# A nanobody against the nitrite reductase small subunit NirD

An arginine was the most distinctive residue of this site on NirD, the small subunit of a bacterial nitrite reductase. It sat in a loop of the target, where the starting nanobody (VHH) met it with aromatic, acidic and amide side chains.

Target sequence: MIQTIVPTQSNCETIQWISICTLEDIYPNTGVCAWVNGEQIAIFRVVGREDETNRNAINNNQVYAISNYDPFSQAYVLSRGLVGDRNGVLKVASPIYKQNFCLATGRCLDDETVSLPVFPVRVVDGQVEVGFASAA

Starting nanobody: QVQLVESGGGLVQAGGSLRLSCAASRSNAIVYAMGWYRQAPGKQRELVADINLQGYTTYADSVKGRFTIARDNAKNTAYLQMNSLKPEDTAVYYCNANAYSDGHELLWGQGTQVTVSS

All structures and changes in binding described here were computed, and none was measured. Numbering runs sequentially along each chain, with no antibody scheme applied.

The arginine, target R107, lay against binder Y37, formed a salt bridge with D50 and hydrogen-bonded to N96. Nearby, binder R45 paired with target E112, while CDR2 reached target A104, P120 and V121. Each step applied substitutions to the best design so far, called the parent sequence.

## Step 1: A29F+D50S+T57Y

With A29F+D50S+T57Y in place, the binder was predicted to underperform the parent sequence by a wide margin. No reliable complex emerged, and the substitutions were dropped. In CDR2, D50 had supplied the salt bridge to target R107 and a hydrogen bond to T105, whereas binder A29 and T57 had made little contact. Serine is short and uncharged, so losing that bridge was a plausible cause, though the new aromatic rings could also have interfered.

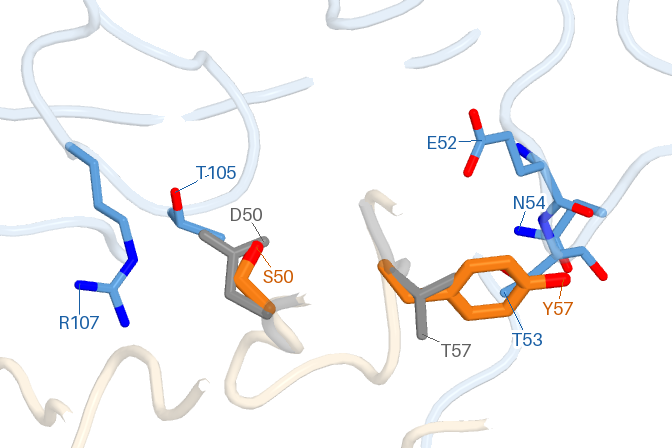
T57Y and D50S laid onto the parent's pose near target E52, T53, T105 and R107, with old side chains gray, new ones orange and target residues blue. In every panel, a dashed line is a polar contact in that particular model; the text counts only contacts that most of the models share.

## Step 2: V31Y

V31Y was tried next, and modelled binding rose. Neither valine nor tyrosine at this CDR1 position touched the target consistently. Elsewhere, binder K64 lost its salt bridge to target E52, and binder L106 lost contact with V114. The contacts did not explain the gain, but the variant became the parent sequence.

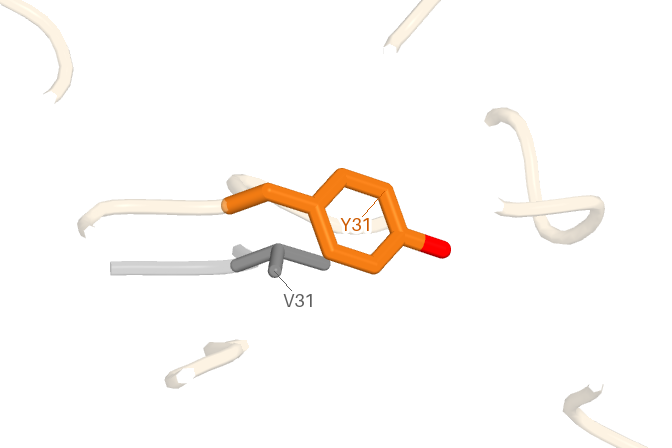
V31Y, with no target residue near enough to be drawn.

## Step 3: I30V+Y59R+L106M

The I30V+Y59R+L106M variant's predicted affinity was higher than that of the parent sequence, and all three substitutions were carried forward. In CDR1, V30 kept the contact with target A133 and traded E13 for S134 and A135. In CDR2, R59 formed a salt bridge with target E52, replacing a tyrosine that had only brushed N87 through V89. In CDR3, flexible M106 added target V114 to the leucine's contacts with T113 and S115, while binder H104 lost touch with L116. Closer fit or charge pairing may have helped, but neither was isolated.

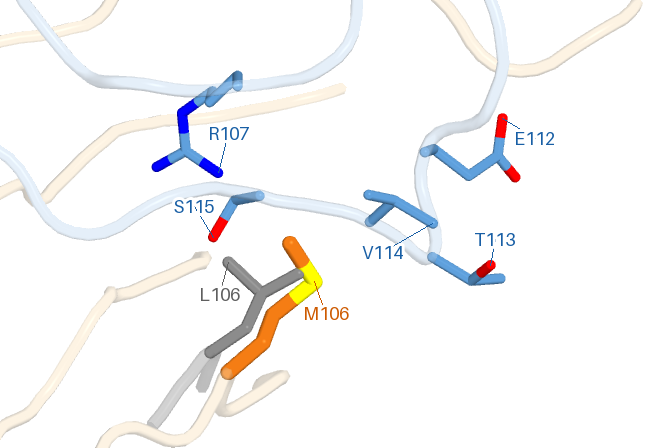
L106M beside target R107 and E112 through S115.

## Step 4: G35K+L53M

G35K+L53M was computed to be strongly unfavorable for binding. The variant had no dependable pose and was discarded. G35 in CDR1 had grazed target R107, and L53 in CDR2 had grazed P120 and A133. A lysine in place of that glycine could have crowded the arginine and repelled its charge, although a contribution from the methionine could not be excluded.

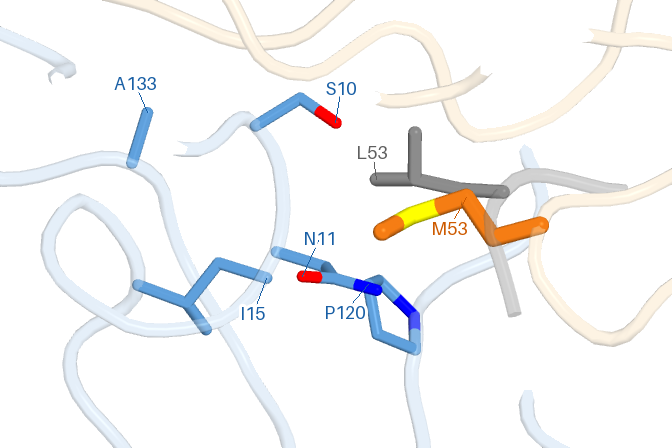
L53M near target I15, P120 and A133.

## Step 5: N28Q

N28Q left predicted binding about level with the parent sequence, which was retained. Both amides made only glancing contact with target A135, so an extra methylene at this edge of CDR1 apparently had little to offer.

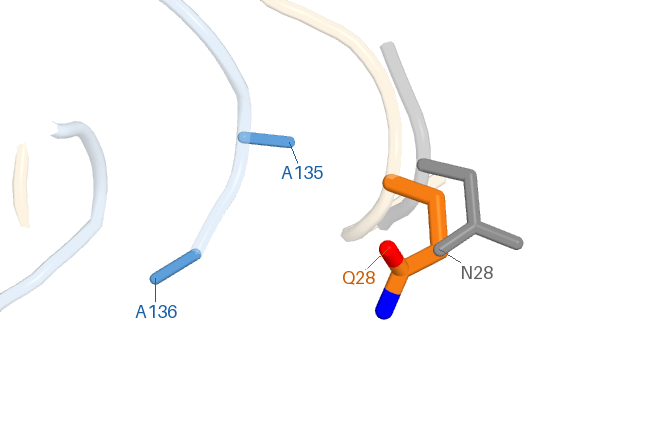
N28Q beside target A135 and A136.

## Step 6: Q54Y

Given Q54Y, modelled binding dropped sharply, and the glutamine stayed. This CDR2 residue had rested against target P120 and V121 and hydrogen-bonded to the V121 backbone. Tyrosine kept only the P120 contact, the pose shifted, and binder V30 lost target A133. A slender, flexible amide seemed to reach that backbone in a way the rigid ring could not.

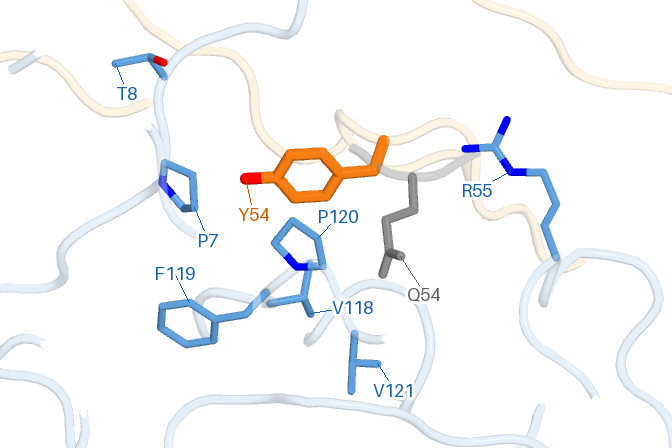
Q54Y near target V118 through V121.

## Step 7: S27K+N98L

With S27K+N98L in place, the binder was predicted to outbind the parent sequence, and the variant replaced it. Position 27 in CDR1 skimmed target A135 before and after. In CDR3, N98 had hydrogen-bonded to target S115 and the T105 backbone, whereas L98 nestled against R107 and S115. Binder L47 also gained contact with R107, Y32 moved from target P120 to P117, and Y56 gained a hydrogen bond to target N54, while M106 lost S115. An arginine's stem is nonpolar, and covering it may have outweighed the lost hydrogen bonds.

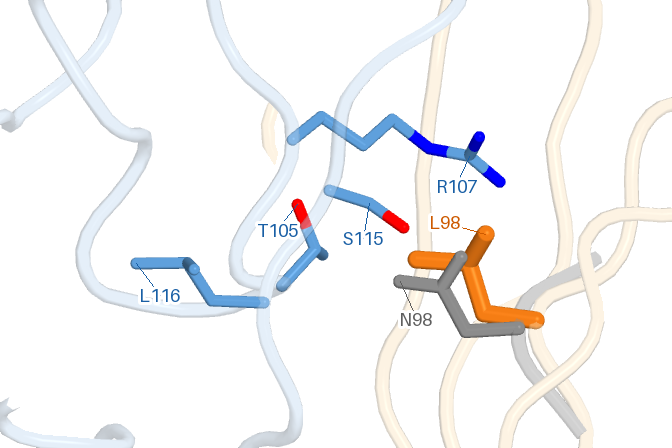
N98L among target T105, R107, S115 and L116.

## Step 8: I51L+N52Q+Y56H

When I51L+N52Q+Y56H was tried, computed binding fell steeply. The complex could not be placed with confidence, and these CDR2 substitutions were dropped. Binder N52 had hydrogen-bonded to the backbone of target A104. Binder Y56 had touched target Y64 and hydrogen-bonded to target N54 and N56, while I51 had been marginal. A longer amide might have overshot the A104 backbone, and histidine lacks tyrosine's reach, but the effects could not be separated.

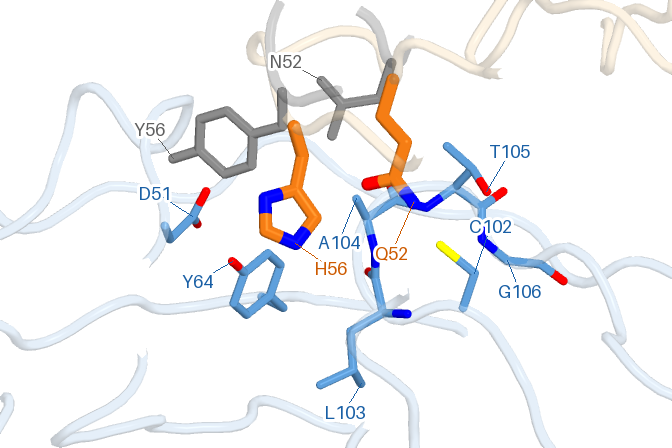
Y56H and N52Q laid onto the parent's pose near target Y64, A104 and T105.

## Step 9: M34Q+T58Y

The M34Q+T58Y variant's modelled affinity was far lower than that of the parent sequence, so it was set aside. Position 34 in CDR1 still grazed target R107, and position 58 in CDR2 still met V89. However, the pose shifted, costing the hydrogen bonds from binder Y56 to target N54 and N56 and from the binder T57 backbone to target T53. The tyrosine may have been too bulky, or glutamine may have disturbed a position that usually faces the nanobody's core.

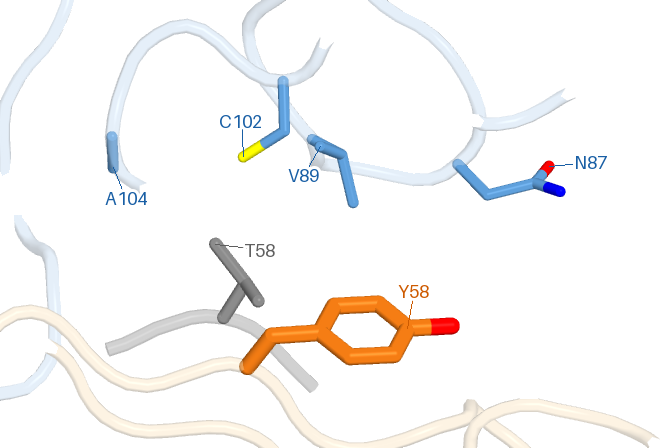
T58Y near target N87, V89, C102 and A104.

## Step 10: N52Q+N96E+M106T

N52Q+N96E+M106T was predicted to be highly unfavorable, gave no credible pose and was not kept. It altered N52's link to the target A104 backbone, N96's hydrogen bonding to R107 and M106's cover over E112 through V114. Glutamate might seem a natural partner for arginine, but it is longer than asparagine, and binder D50 already supplied a countercharge. N52Q, shared with step 8, was also a suspect, though it was never tested alone.

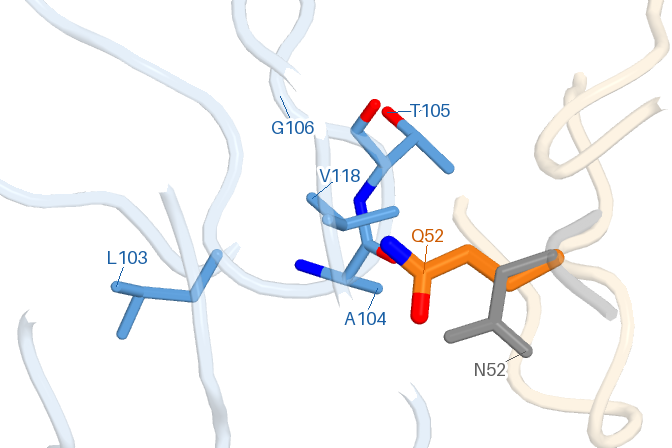
N52Q laid onto the parent's pose beside target L103 through G106.

## Step 11: A33P+N52Y+Q54M

A33P+N52Y+Q54M made predicted binding deteriorate greatly. No trustworthy complex was obtained, and the parent sequence stood. A33 in CDR1 had sat against target T105, while binder N52 and Q54 had bonded to the backbone at A104 and V121. Removing both amides probably deprived CDR2 of its anchors, and proline may also have strained CDR1.

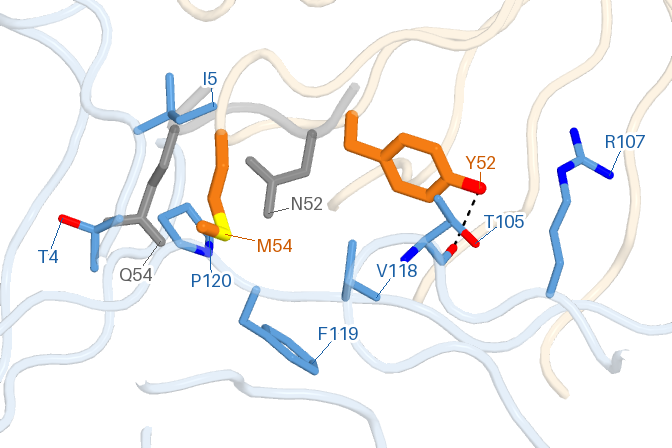
Q54M and N52Y with target T105, R107 and V118 through P120.

## Step 12: G55Y+H104G

Given G55Y+H104G, modelled binding rose, and the variant became the parent sequence. Neither new residue held a steady contact, although G55 in CDR2 had grazed target T53 and H104 in CDR3 had leaned on P117. The gains came elsewhere: binder Y100 settled against P117, and Y32 met L116 and hydrogen-bonded to its backbone. Binder Y56 lost its links to target N54 and N56. Removing the histidine may have cleared room for Y32 and Y100.

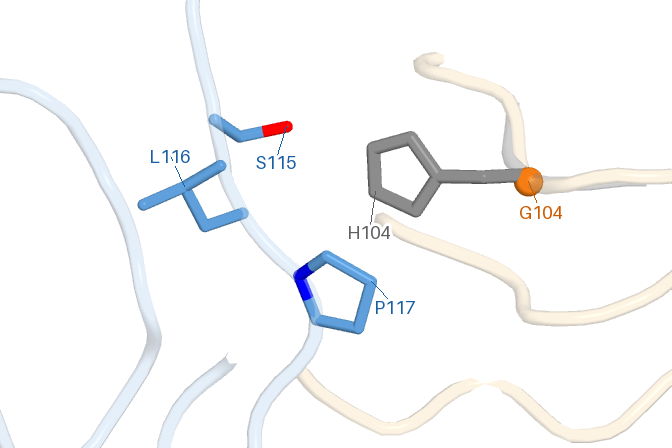
H104G beside target S115, L116 and P117.

## Step 13: K27S

With K27S in place, the binder was predicted to roughly match the parent sequence, which kept its lysine. The restored serine only brushed target N11 and A135, much as lysine had brushed A135. This suggested that N98L had driven the gain in step 7, although the background had since changed.

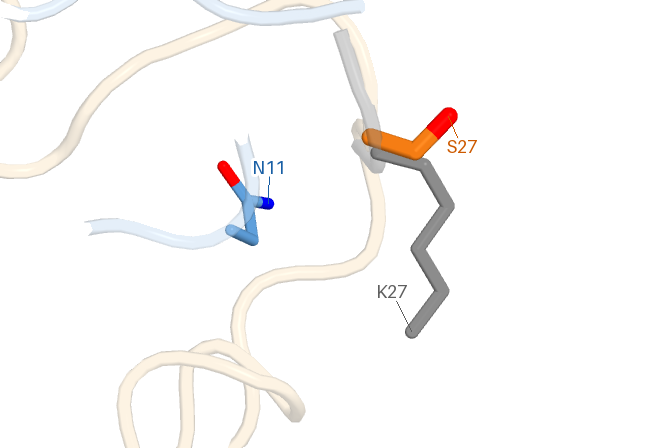
K27S near target N11.

## Step 14: Y56M

Y56M was tried, and computed binding held about steady, so the parent sequence was unchanged. Methionine lay against target Y64 just as tyrosine had. In this background, CDR2 position 56 seemed to need nonpolar bulk more than a ring or hydroxyl.

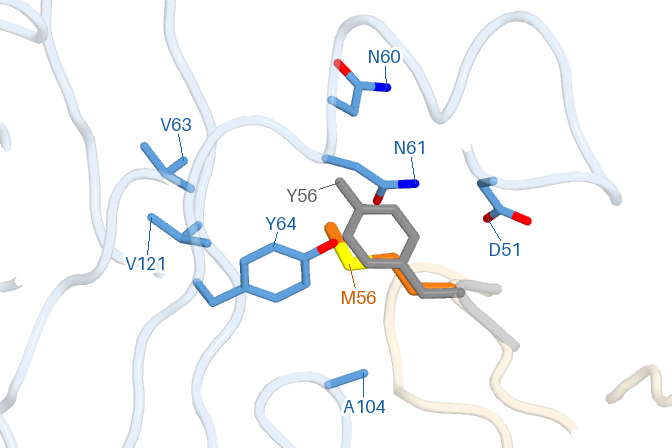
Y56M near target V63, Y64, A104 and V121.

## Step 15: K27S+Q54I+Y100G

The K27S+Q54I+Y100G variant's predicted affinity was lower than that of the parent sequence, and it was discarded. I54 touched target P120 and V121 but lacked glutamine's hydrogen bond. In CDR3, G100 gave up tyrosine's contacts with P117 and F119 and its bond to the V118 backbone. The pose shifted, and binder Y32 lost L116 and P117. New backbone bonds from binder Y56 to target V121 and binder D61 to target N87 apparently did not compensate, and D61 approached the like-charged target D85. S27 made no steady contact and had been neutral alone, which pointed to positions 54, 100 or both.

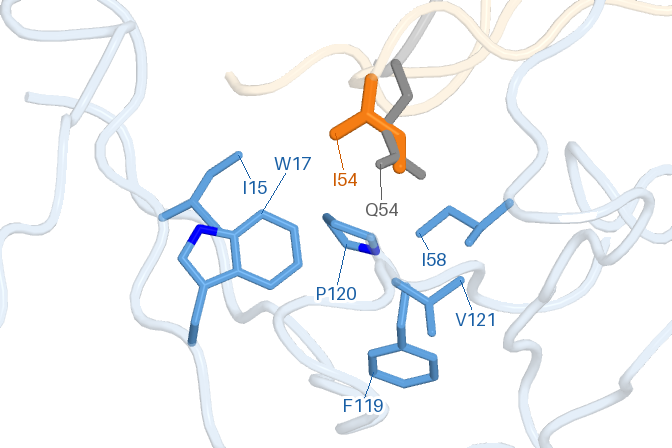
Q54I near target W17, F119, P120 and V121.

## Step 16: Y32I+N96Q+A97V

Y32I+N96Q+A97V was modelled as strongly unfavorable for binding. Its pose was unresolved, and it was not adopted. Y32 in CDR1 had spanned target L116 through V118, while in CDR3 N96 had hydrogen-bonded to R107 and A97 had grazed it. Isoleucine lacks the ring's broad face, and larger residues at 96 and 97 could have crowded the arginine, but no single cause was established.

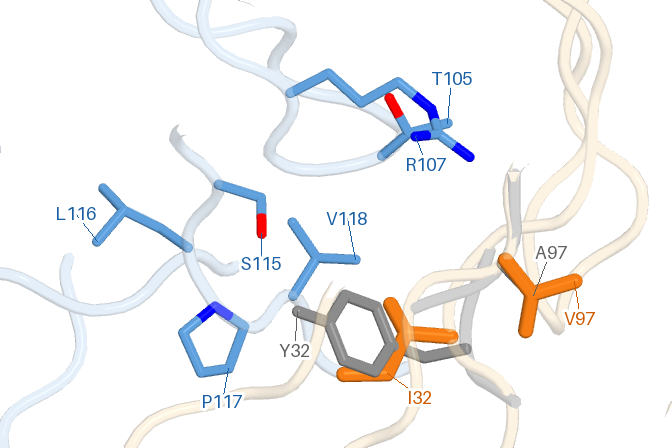
Y32I and A97V laid onto the parent's pose near target R107 and S115 through V118.

## Step 17: Y32F+Y55G

Y32F+Y55G left predicted binding essentially level, and the parent sequence was retained. F32 preserved the contacts with target L116 through V118 without the backbone hydrogen bond, and binder position 55 still had no steady partner. Unless the two effects cancelled, the ring mattered more than its hydroxyl, and H104G was the likelier source of the gain in step 12.

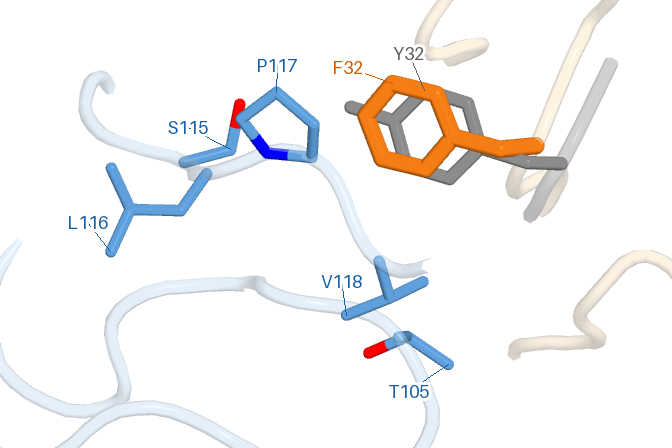
Y32F beside target S115 through V118.

## The best design and what the target wanted

The best design came from step 12 and carried S27K+I30V+V31Y+G55Y+Y59R+N98L+H104G+L106M. It was predicted to bind far better than the starting nanobody, with a confidently modelled interface.

Final nanobody: QVQLVESGGGLVQAGGSLRLSCAASRKNAVYYAMGWYRQAPGKQRELVADINLQYYTTRADSVKGRFTIARDNAKNTAYLQMNSLKPEDTAVYYCNALAYSDGGEMLWGQGTQVTVSS

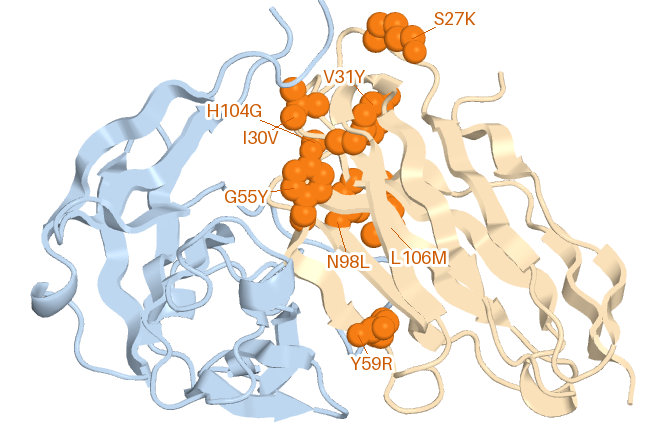
The final complex, with the target pale blue, the binder pale orange and side chains that differ from the start shown as orange spheres.

The predictions favored enclosing target R107, with binder D50 as countercharge, N96 as hydrogen-bond partner, and Y37, L47 and L98 as nonpolar cover. Beside it, binder R45 paired with target E112, supported by W108 and M106. Along target L116 through F119, they favored aromatic rings at binder positions 32 and 100, probably helped by glycine at 104. In CDR2, they favored keeping the amides N52 and Q54 against the target backbone at A104 and V121, with tyrosine or methionine at 56 against target Y64.

Binder positions 27, 28 and 55 appeared tolerant. Y31 helped for unexplained reasons, and R59's salt bridge was absent from the final interface.

The clearest substitution to avoid was Q54Y. The predictions also disfavored variants that removed D50 or Y100, lengthened N52 or N96, placed lysine at 35 or put a ring at 58, although each of those was seen only alongside other substitutions.